# Designing a minibinder against an Endozoicomonadaceae ATP-binding protein

The target is an ATP-binding protein from Endozoicomonadaceae, possibly just one domain of it.

Target sequence: MSQLLKLEIDSQLSNTTLVAMAVRGVCAMTTLSPVEINRLELCLVEIVNNAIEHAYENKAGYPVEICVDLDKTMMNIAVSDWGQSIPDEVIQDKAEVAVDPEYPETWLCSGRGLHIVNKLMDQVSYESDQGKNSFTMKKELRH

Starting minibinder: MIRATFEGPDGEEYDFTLHIEDLRFQAEEYKREADELEEEARRAAESGSPDAEELQLFAAHKRRLYRQAKAQVDEKARQ

In silico complex, binder last:
Amino acid sequence: MSQLLKLEIDSQLSNTTLVAMAVRGVCAMTTLSPVEINRLELCLVEIVNNAIEHAYENKAGYPVEICVDLDKTMMNIAVSDWGQSIPDEVIQDKAEVAVDPEYPETWLCSGRGLHIVNKLMDQVSYESDQGKNSFTMKKELRH
Amino acid sequence: MIRATFEGPDGEEYDFTLHIEDLRFQAEEYKREADELEEEARRAAESGSPDAEELQLFAAHKRRLYRQAKAQVDEKARQ
């Protein structure tokens, strides 16, 4: 699996849209369906926002790294930060989070973002090692 | 600032900066997508489709991206 794209952004929420644009362009080169692409784009944005909001506490000037690796069978998207890690108890919490259908603007609040990622994606993992925190999403590609 | 690296067909790495000025066009695309998904979600909810909740999540997601892109476009216009 070779690295197709590497993005490094400053820890500002305004950069999240540009990350979504770039990764959606890579997805267009794959056999992923529009629904699968929307799930990946949504989850990617939530993970990047988590790095900015939690790991860096909304402080600008810190790096967030997005790496996309692609081969015939798999697409991997890894989002890395060097800030505050997520406590294991939060990562292991699998409780469903109900959304209010009348207020869609509230569904993507930071406290709900990781639960939504777990709901929409089958293959997501979190690793914190030697000061580097990484979320990895893996998607199997069909030929 | 966004720094991007691509691997070209010859295996060489290429660096470039993604253009933030493309956000005006993208904001309009996100708005169009959000409007369509919101309508699709409403129809799915009225019909009791199992897709309704996921469509609502997609709509909220696209609306959020629109608002972010639009805020950046408006901020740049004031400078």

Every structure and binding effect here comes from computation, not from measurement.

## Along the binder's helices

What does p.Gln68Ser do in the binder's second helix? Predicted binding is essentially unchanged. Both glutamine and serine hydrogen-bond to the target's Thr17, so the shorter side chain seems able to do the same job. The starting design remains the parent, the best design so far, on which each new trial is built.

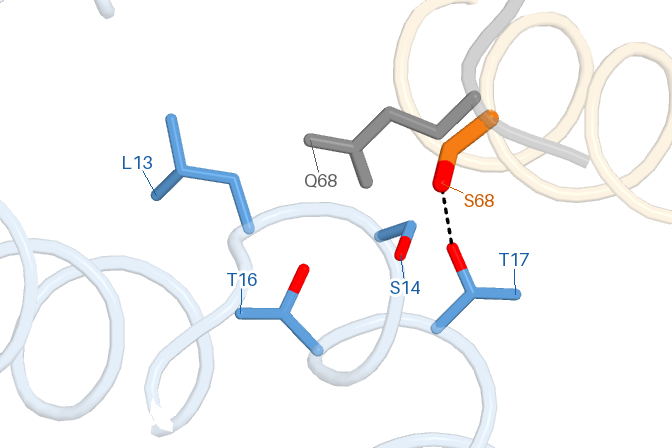
The p.Gln68Ser edit near the target's Ser14 and Thr17, with the old side chain in gray, the new one in orange and target residues in blue. Only one of the repeated predictions is pictured each time, with dashes for its possible hydrogen bonds; the text goes by what most predictions agree on, which may be fewer bonds.

How does p.His61Thr fare in the same helix? It comes out far behind in the prediction. Histidine hydrogen-bonds to the target's Glu41 and packs against Glu41, Leu42 and Val45. Threonine keeps the two hydrophobic neighbors but loses Glu41, probably for lack of reach. The binder's Tyr30 picks up a bond to that glutamate, apparently without making up the loss.

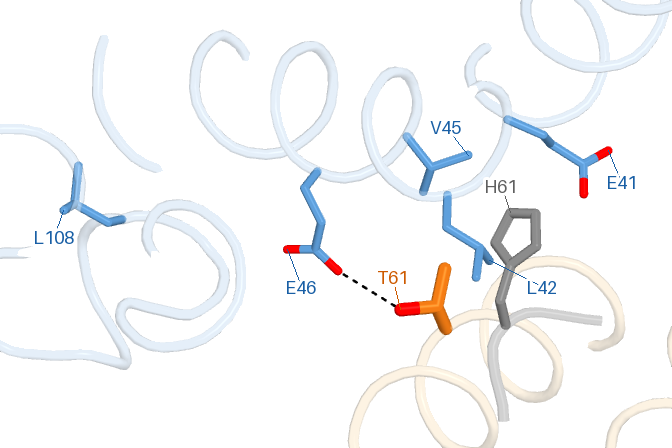
The p.His61Thr edit beside the target's Glu41, Leu42 and Val45.

What happens when p.Glu33Asn, p.Phe58Trp and p.Leu65Ile arrive together? Predicted binding is much weaker, and the variant cannot be placed reliably on the target. In the parent, Glu33 pairs with the target's Arg24, Phe58 rests on its Val35, Asn38 and Arg39, and Leu65 meets its Thr17. Lost charge, added bulk or altered branching could each be responsible.

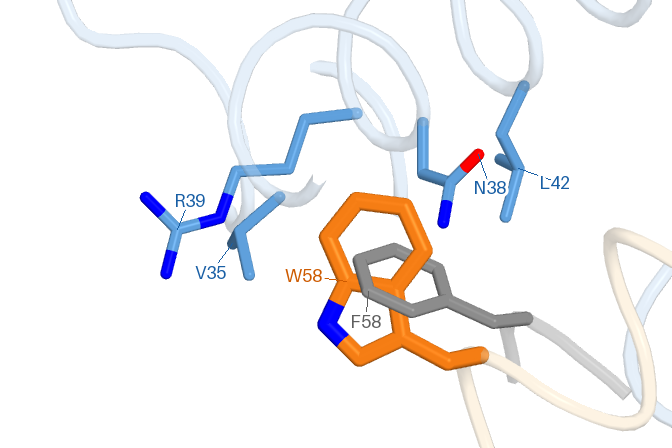
The p.Phe58Trp edit, with the variant overlaid on the earlier design's pose, near the target's Val35, Asn38 and Arg39.

And p.His61Val? This edit is predicted to be very harmful. Valine packs against the target's Leu42, Val45 and Glu46 but cannot hydrogen-bond to Glu41, and the binder's Tyr30 again takes up that partner. Together with the threonine result, this suggests that a short, branched side chain cannot replace a ring that both packs and reaches the glutamate.

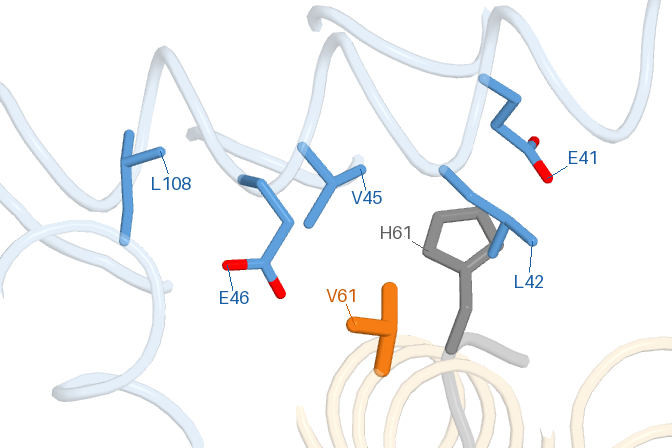
The p.His61Val edit among the target's Glu41, Leu42, Val45 and Glu46.

What does a charge reversal, p.Glu54Lys, do in the second helix? Predicted binding is reduced. The parent's glutamate forms a salt bridge with the target's Arg39, whereas lysine finds no lasting partner. Losing that attraction is the likely cost, perhaps compounded by placing a positive charge near an arginine.

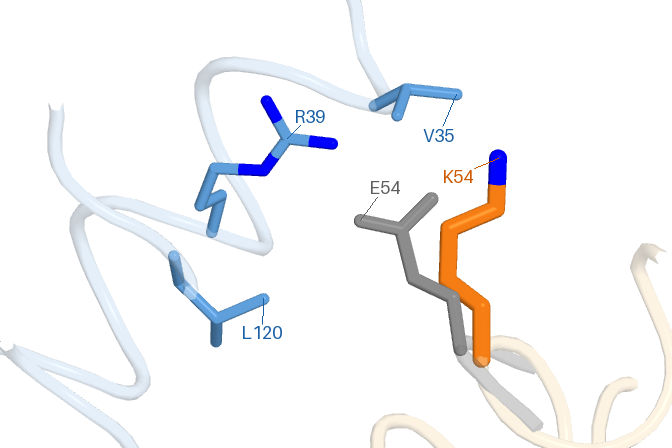
The p.Glu54Lys edit near the target's Val35 and Arg39.

What about swapping one positive residue for another with p.Arg64Lys? The variant comes out behind in the prediction. Lysine preserves the salt bridge to the target's Glu46 but drops arginine's hydrogen bond to the backbone of the target's Leu108. Charge alone seems insufficient here, and arginine's broad tip can serve more partners at once.

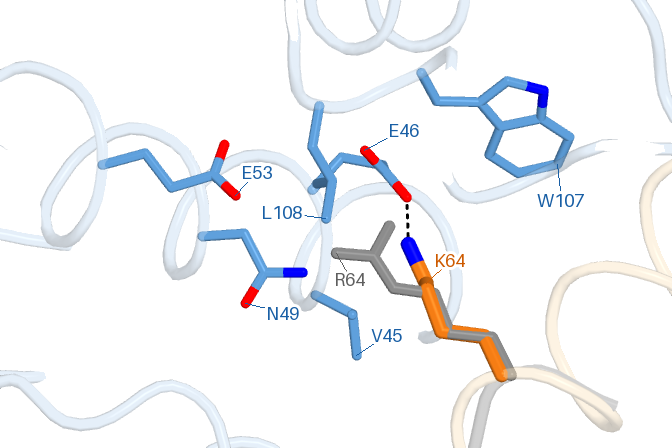
The p.Arg64Lys edit beside the target's Glu46 and Leu108.

How do p.Met1Tyr, p.Phe6Thr and p.Lys62Met behave as a set? They come out far behind in the prediction, with no dependable bound arrangement. The parent's Met1 only grazes the target, but its first-strand Phe6 packs on the target's Leu5. Its Lys62 pairs with the target's Glu41 while lying near the like-charged Arg24. Methionine would remove both the attraction and the repulsion, but the trial cannot separate this from the other edits.

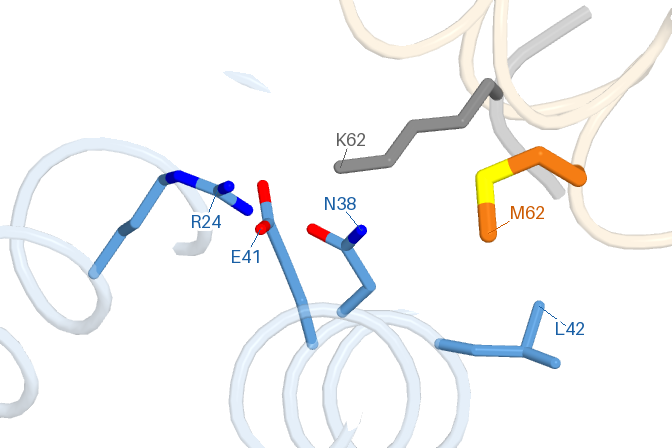
The p.Lys62Met edit near the target's Arg24 and Glu41.

In the first helix, what follows from p.Tyr30Gln? Predicted binding is weaker. Tyrosine lies against the target's Thr17, which glutamine only brushes. The binder also loses the salt bridge from Glu33 to the target's Arg24 and the bond from Gln68 to Thr17, so the ring may help seat the surrounding surface.

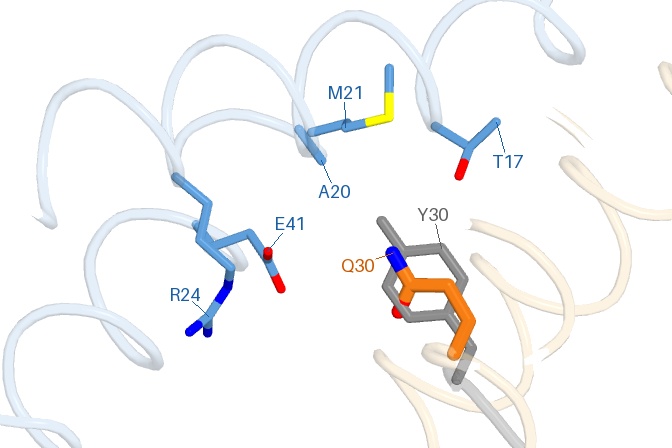
The p.Tyr30Gln edit near the target's Thr17, Arg24 and Glu41.

What is the combined effect of p.Lys62Arg, p.Arg64Glu and p.Leu65Ala? Predicted binding is sharply reduced, and the placement of the binder becomes uncertain. In the parent, these second-helix residues meet the target's Glu41, Glu46 and Thr17, respectively. Putting a glutamate opposite Glu46 is a plausible problem, although the bulkier charged group at 62 and the shortened side chain at 65 may also contribute.

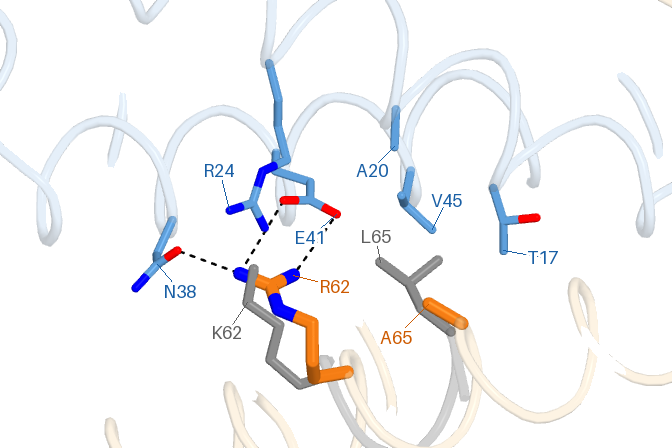
The p.Lys62Arg and p.Leu65Ala edits near the target's Thr17, Arg24 and Glu41.

## The second helix, around positions 54 to 60

What does p.Ala60Thr do? Predicted binding is improved. Alanine hardly reaches the target's Pro104 and Trp107. Threonine packs against both, as well as Glu102, and hydrogen-bonds to the backbone of the target's Pro101. The binder's Glu53 and Leu57 also settle against Pro101. A methyl for packing and a hydroxyl for bonding appear well suited to this loop, and the variant becomes the parent.

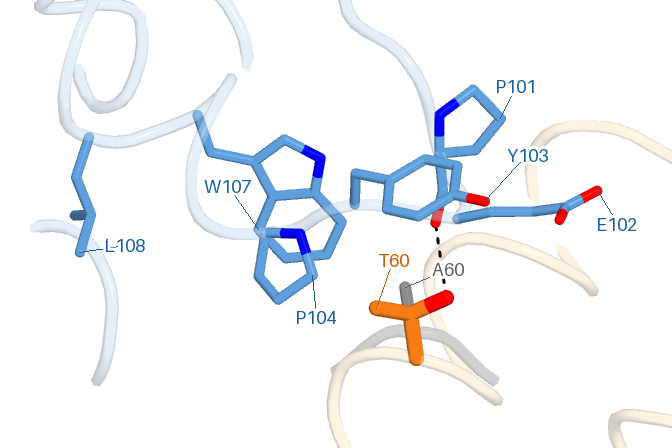
The p.Ala60Thr edit beside the target's Pro101, Glu102, Pro104 and Trp107.

How does p.Glu54Pro compare with that parent? It is predicted to be very harmful. Like lysine, proline gives up the salt bridge to the target's Arg39 and makes no stable contact instead. Proline can also distort a helix, which may explain the heavier penalty and why the binder's neighboring Glu53 leaves the target's Pro101.

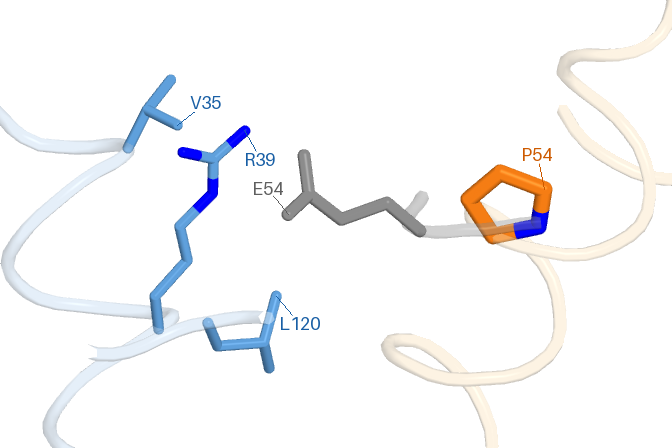
The p.Glu54Pro edit near the target's Val35 and Arg39.

## The binder's first strand

What does p.Phe6Trp do on its own? It is predicted to be harmless, with no clear gain. Phenylalanine packs on the target's Leu5, while tryptophan spreads across Gln3, Leu4, Leu5, Val26 and Met29. There appears to be room for the larger ring, but the contacts do not explain why it brings no advantage. The parent keeps Phe6.

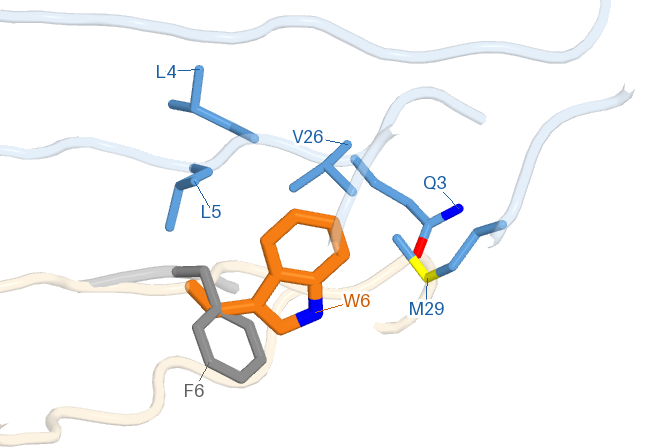
The p.Phe6Trp edit against the target's Gln3, Leu4, Leu5, Val26 and Met29.

And one position along, p.Glu7Arg? The variant comes out ahead in the prediction. Glutamate scarcely meets the target's Gln3 and Leu4, whereas arginine packs on Leu4 and the two backbones form a hydrogen bond. A backbone bond does not require arginine, so the edit probably helps indirectly, by letting the strands pair further along. The gain comes even though the binder's Glu33 loses its salt bridge to the target's Arg24. This variant is now the parent.

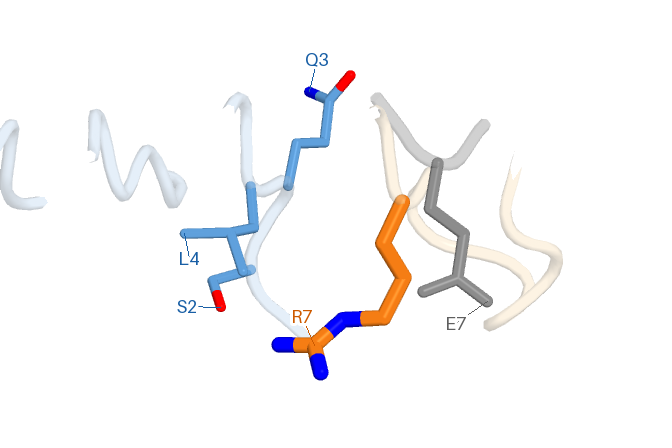
The p.Glu7Arg edit beside the target's Ser2, Gln3 and Leu4.

## Across the strands and helices

What comes of combining p.Arg7Lys, p.Tyr30Met and p.Leu57Gly? Predicted binding is far weaker. Lysine keeps the contacts with the target's Leu4, and methionine still packs on its Thr17. Glycine, however, gives up leucine's packing against the target's Pro101, Trp107 and Ile116, and is a poor helix former. That makes position 57 the leading suspect, though this trial does not isolate it.

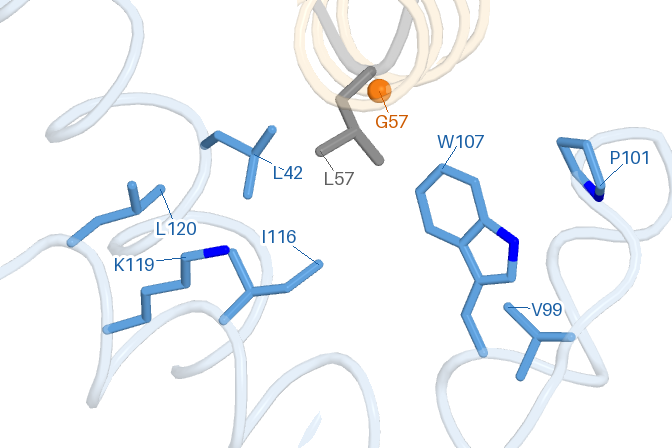
The p.Leu57Gly edit near the target's Leu42, Pro101, Trp107 and Ile116.

What does p.Leu57Arg do alone? It comes out well behind in the prediction, by a large margin. Arginine keeps the target's Ile116 and reaches Leu42, but loses Pro101 and Trp107 without forming a salt bridge. This largely hydrophobic patch seems to suit a compact nonpolar side chain much better than a long charged one.

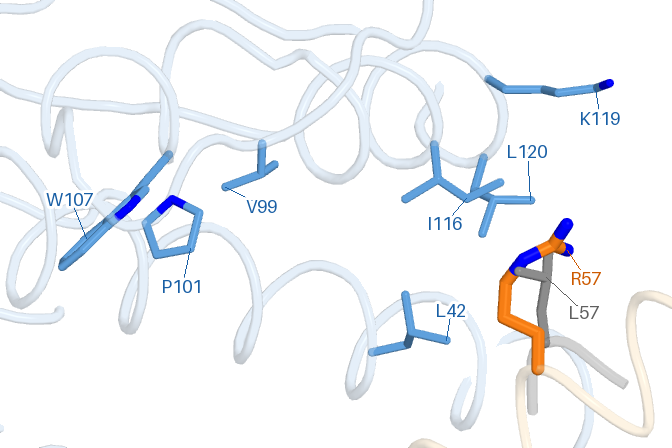
The p.Leu57Arg edit among the target's Leu42, Pro101, Trp107 and Ile116.

How does the second helix respond to p.Leu57Phe, p.His61Asp and p.Gln72Glu? Predicted binding is greatly reduced. Phenylalanine holds on to the target's Trp107 and Ile116 but not Pro101. Aspartate loses histidine's bond to the target's Glu41 and sits near the like-charged Glu46. Glutamate at 72 loses glutamine's hydrogen bond to the backbone of the target's Ser14. Any of these could matter, and the single edits at 61 already suggest that histidine is hard to replace.

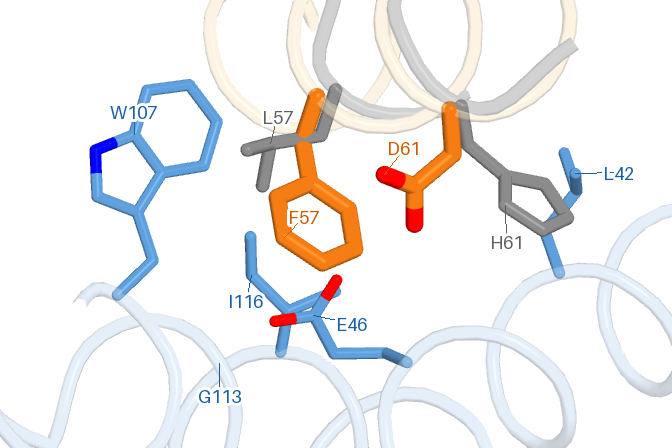
The p.Leu57Phe and p.His61Asp edits, with the old binder overlaid on the new pose, near the target's Glu46, Trp107 and Ile116.

What about p.Arg3Tyr, p.Leu18Ile and p.Arg64Asp together? The set is predicted to be very harmful. Tyrosine preserves the first strand's backbone bond to the target's Glu8 but loses the salt bridge to it. Isoleucine, in the binder's second strand, gains packing against the target's own Leu18. Aspartate abandons arginine's contacts with the target's Glu46 and Pro104. The lost charge pairs are a reasonable explanation, but their shares are unknown.

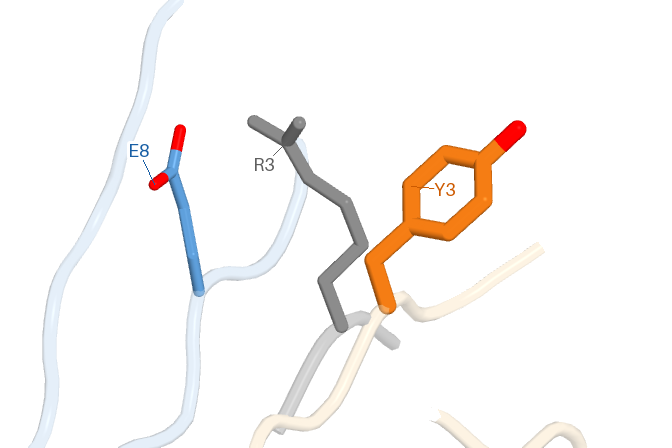
The p.Arg3Tyr edit beside the target's Glu8.

What happens with p.Phe6Trp, p.Ile20Pro and p.Gln68Ser in one variant? Predicted binding is stronger. Tryptophan extends the ring's packing from the target's Gln3 to Leu4, Leu5 and Met29. Serine hydrogen-bonds to the target's Thr17, which this parent's glutamine only skims. Proline, in the first helix, gives up most of isoleucine's packing on the target's Leu18 and Met21, while the binder's own Leu18 gains Met21 and its Leu23 gains Thr17.

The tryptophan and serine edits are each neutral on earlier parents, and proline is never tried alone, so no single edit can take the credit. All three are carried forward.

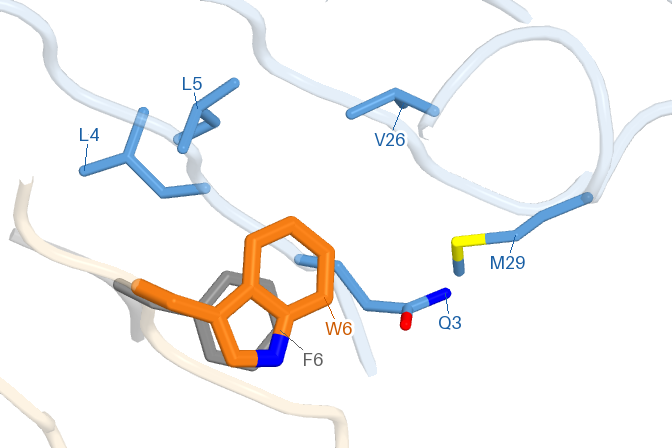
The p.Phe6Trp edit near the target's Gln3, Leu4, Leu5 and Met29.

## The interface as a whole

That variant is the best design of the run. It carries p.Phe6Trp, p.Glu7Arg, p.Ile20Pro, p.Ala60Thr and p.Gln68Ser, and it comes out far ahead of the starting design in the prediction, with a confidently modelled interface.

Final minibinder: MIRATWRGPDGEEYDFTLHPEDLRFQAEEYKREADELEEEARRAAESGSPDAEELQLFATHKRRLYRSAKAQVDEKARQ

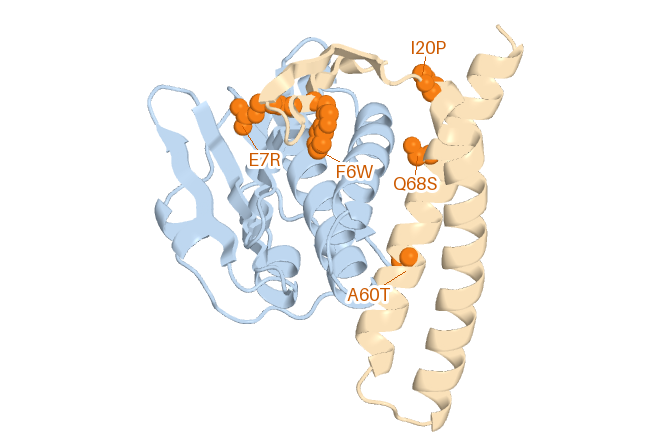
The whole final complex, with the target in pale blue, the binder in pale orange and side chains that differ from the start as orange spheres.

The predictions favor a binder that pairs a strand with the target's first strand and lays a helix across its neighboring helices and loop. On the strand, binder positions 3, 5 and 7 make backbone bonds to the target's Glu8, Lys6 and Leu4. Arginine is preferred to glutamate at 7, and either phenylalanine or tryptophan fits at 6.

On the second helix, the predictions favor nonpolar Leu57 against the target's Pro101, Trp107 and Ile116, with small, hydroxyl-bearing Thr60 reaching the Pro101 backbone. They also favor His61 for bonding to the target's Glu41 while packing on Leu42 and Val45, acidic Glu54 opposite its Arg39, and Arg64 opposite its Glu46. Tyrosine does better than glutamine at 30 in the first helix, while position 68 accepts glutamine or serine.

The edits to avoid, by these predictions, are arginine at 57, short branched residues at 61, lysine or proline at 54, and even the conservative lysine at 64. Glycine at 57 and acidic residues at 61 or 64 also look unfavorable, though they appear only alongside other edits.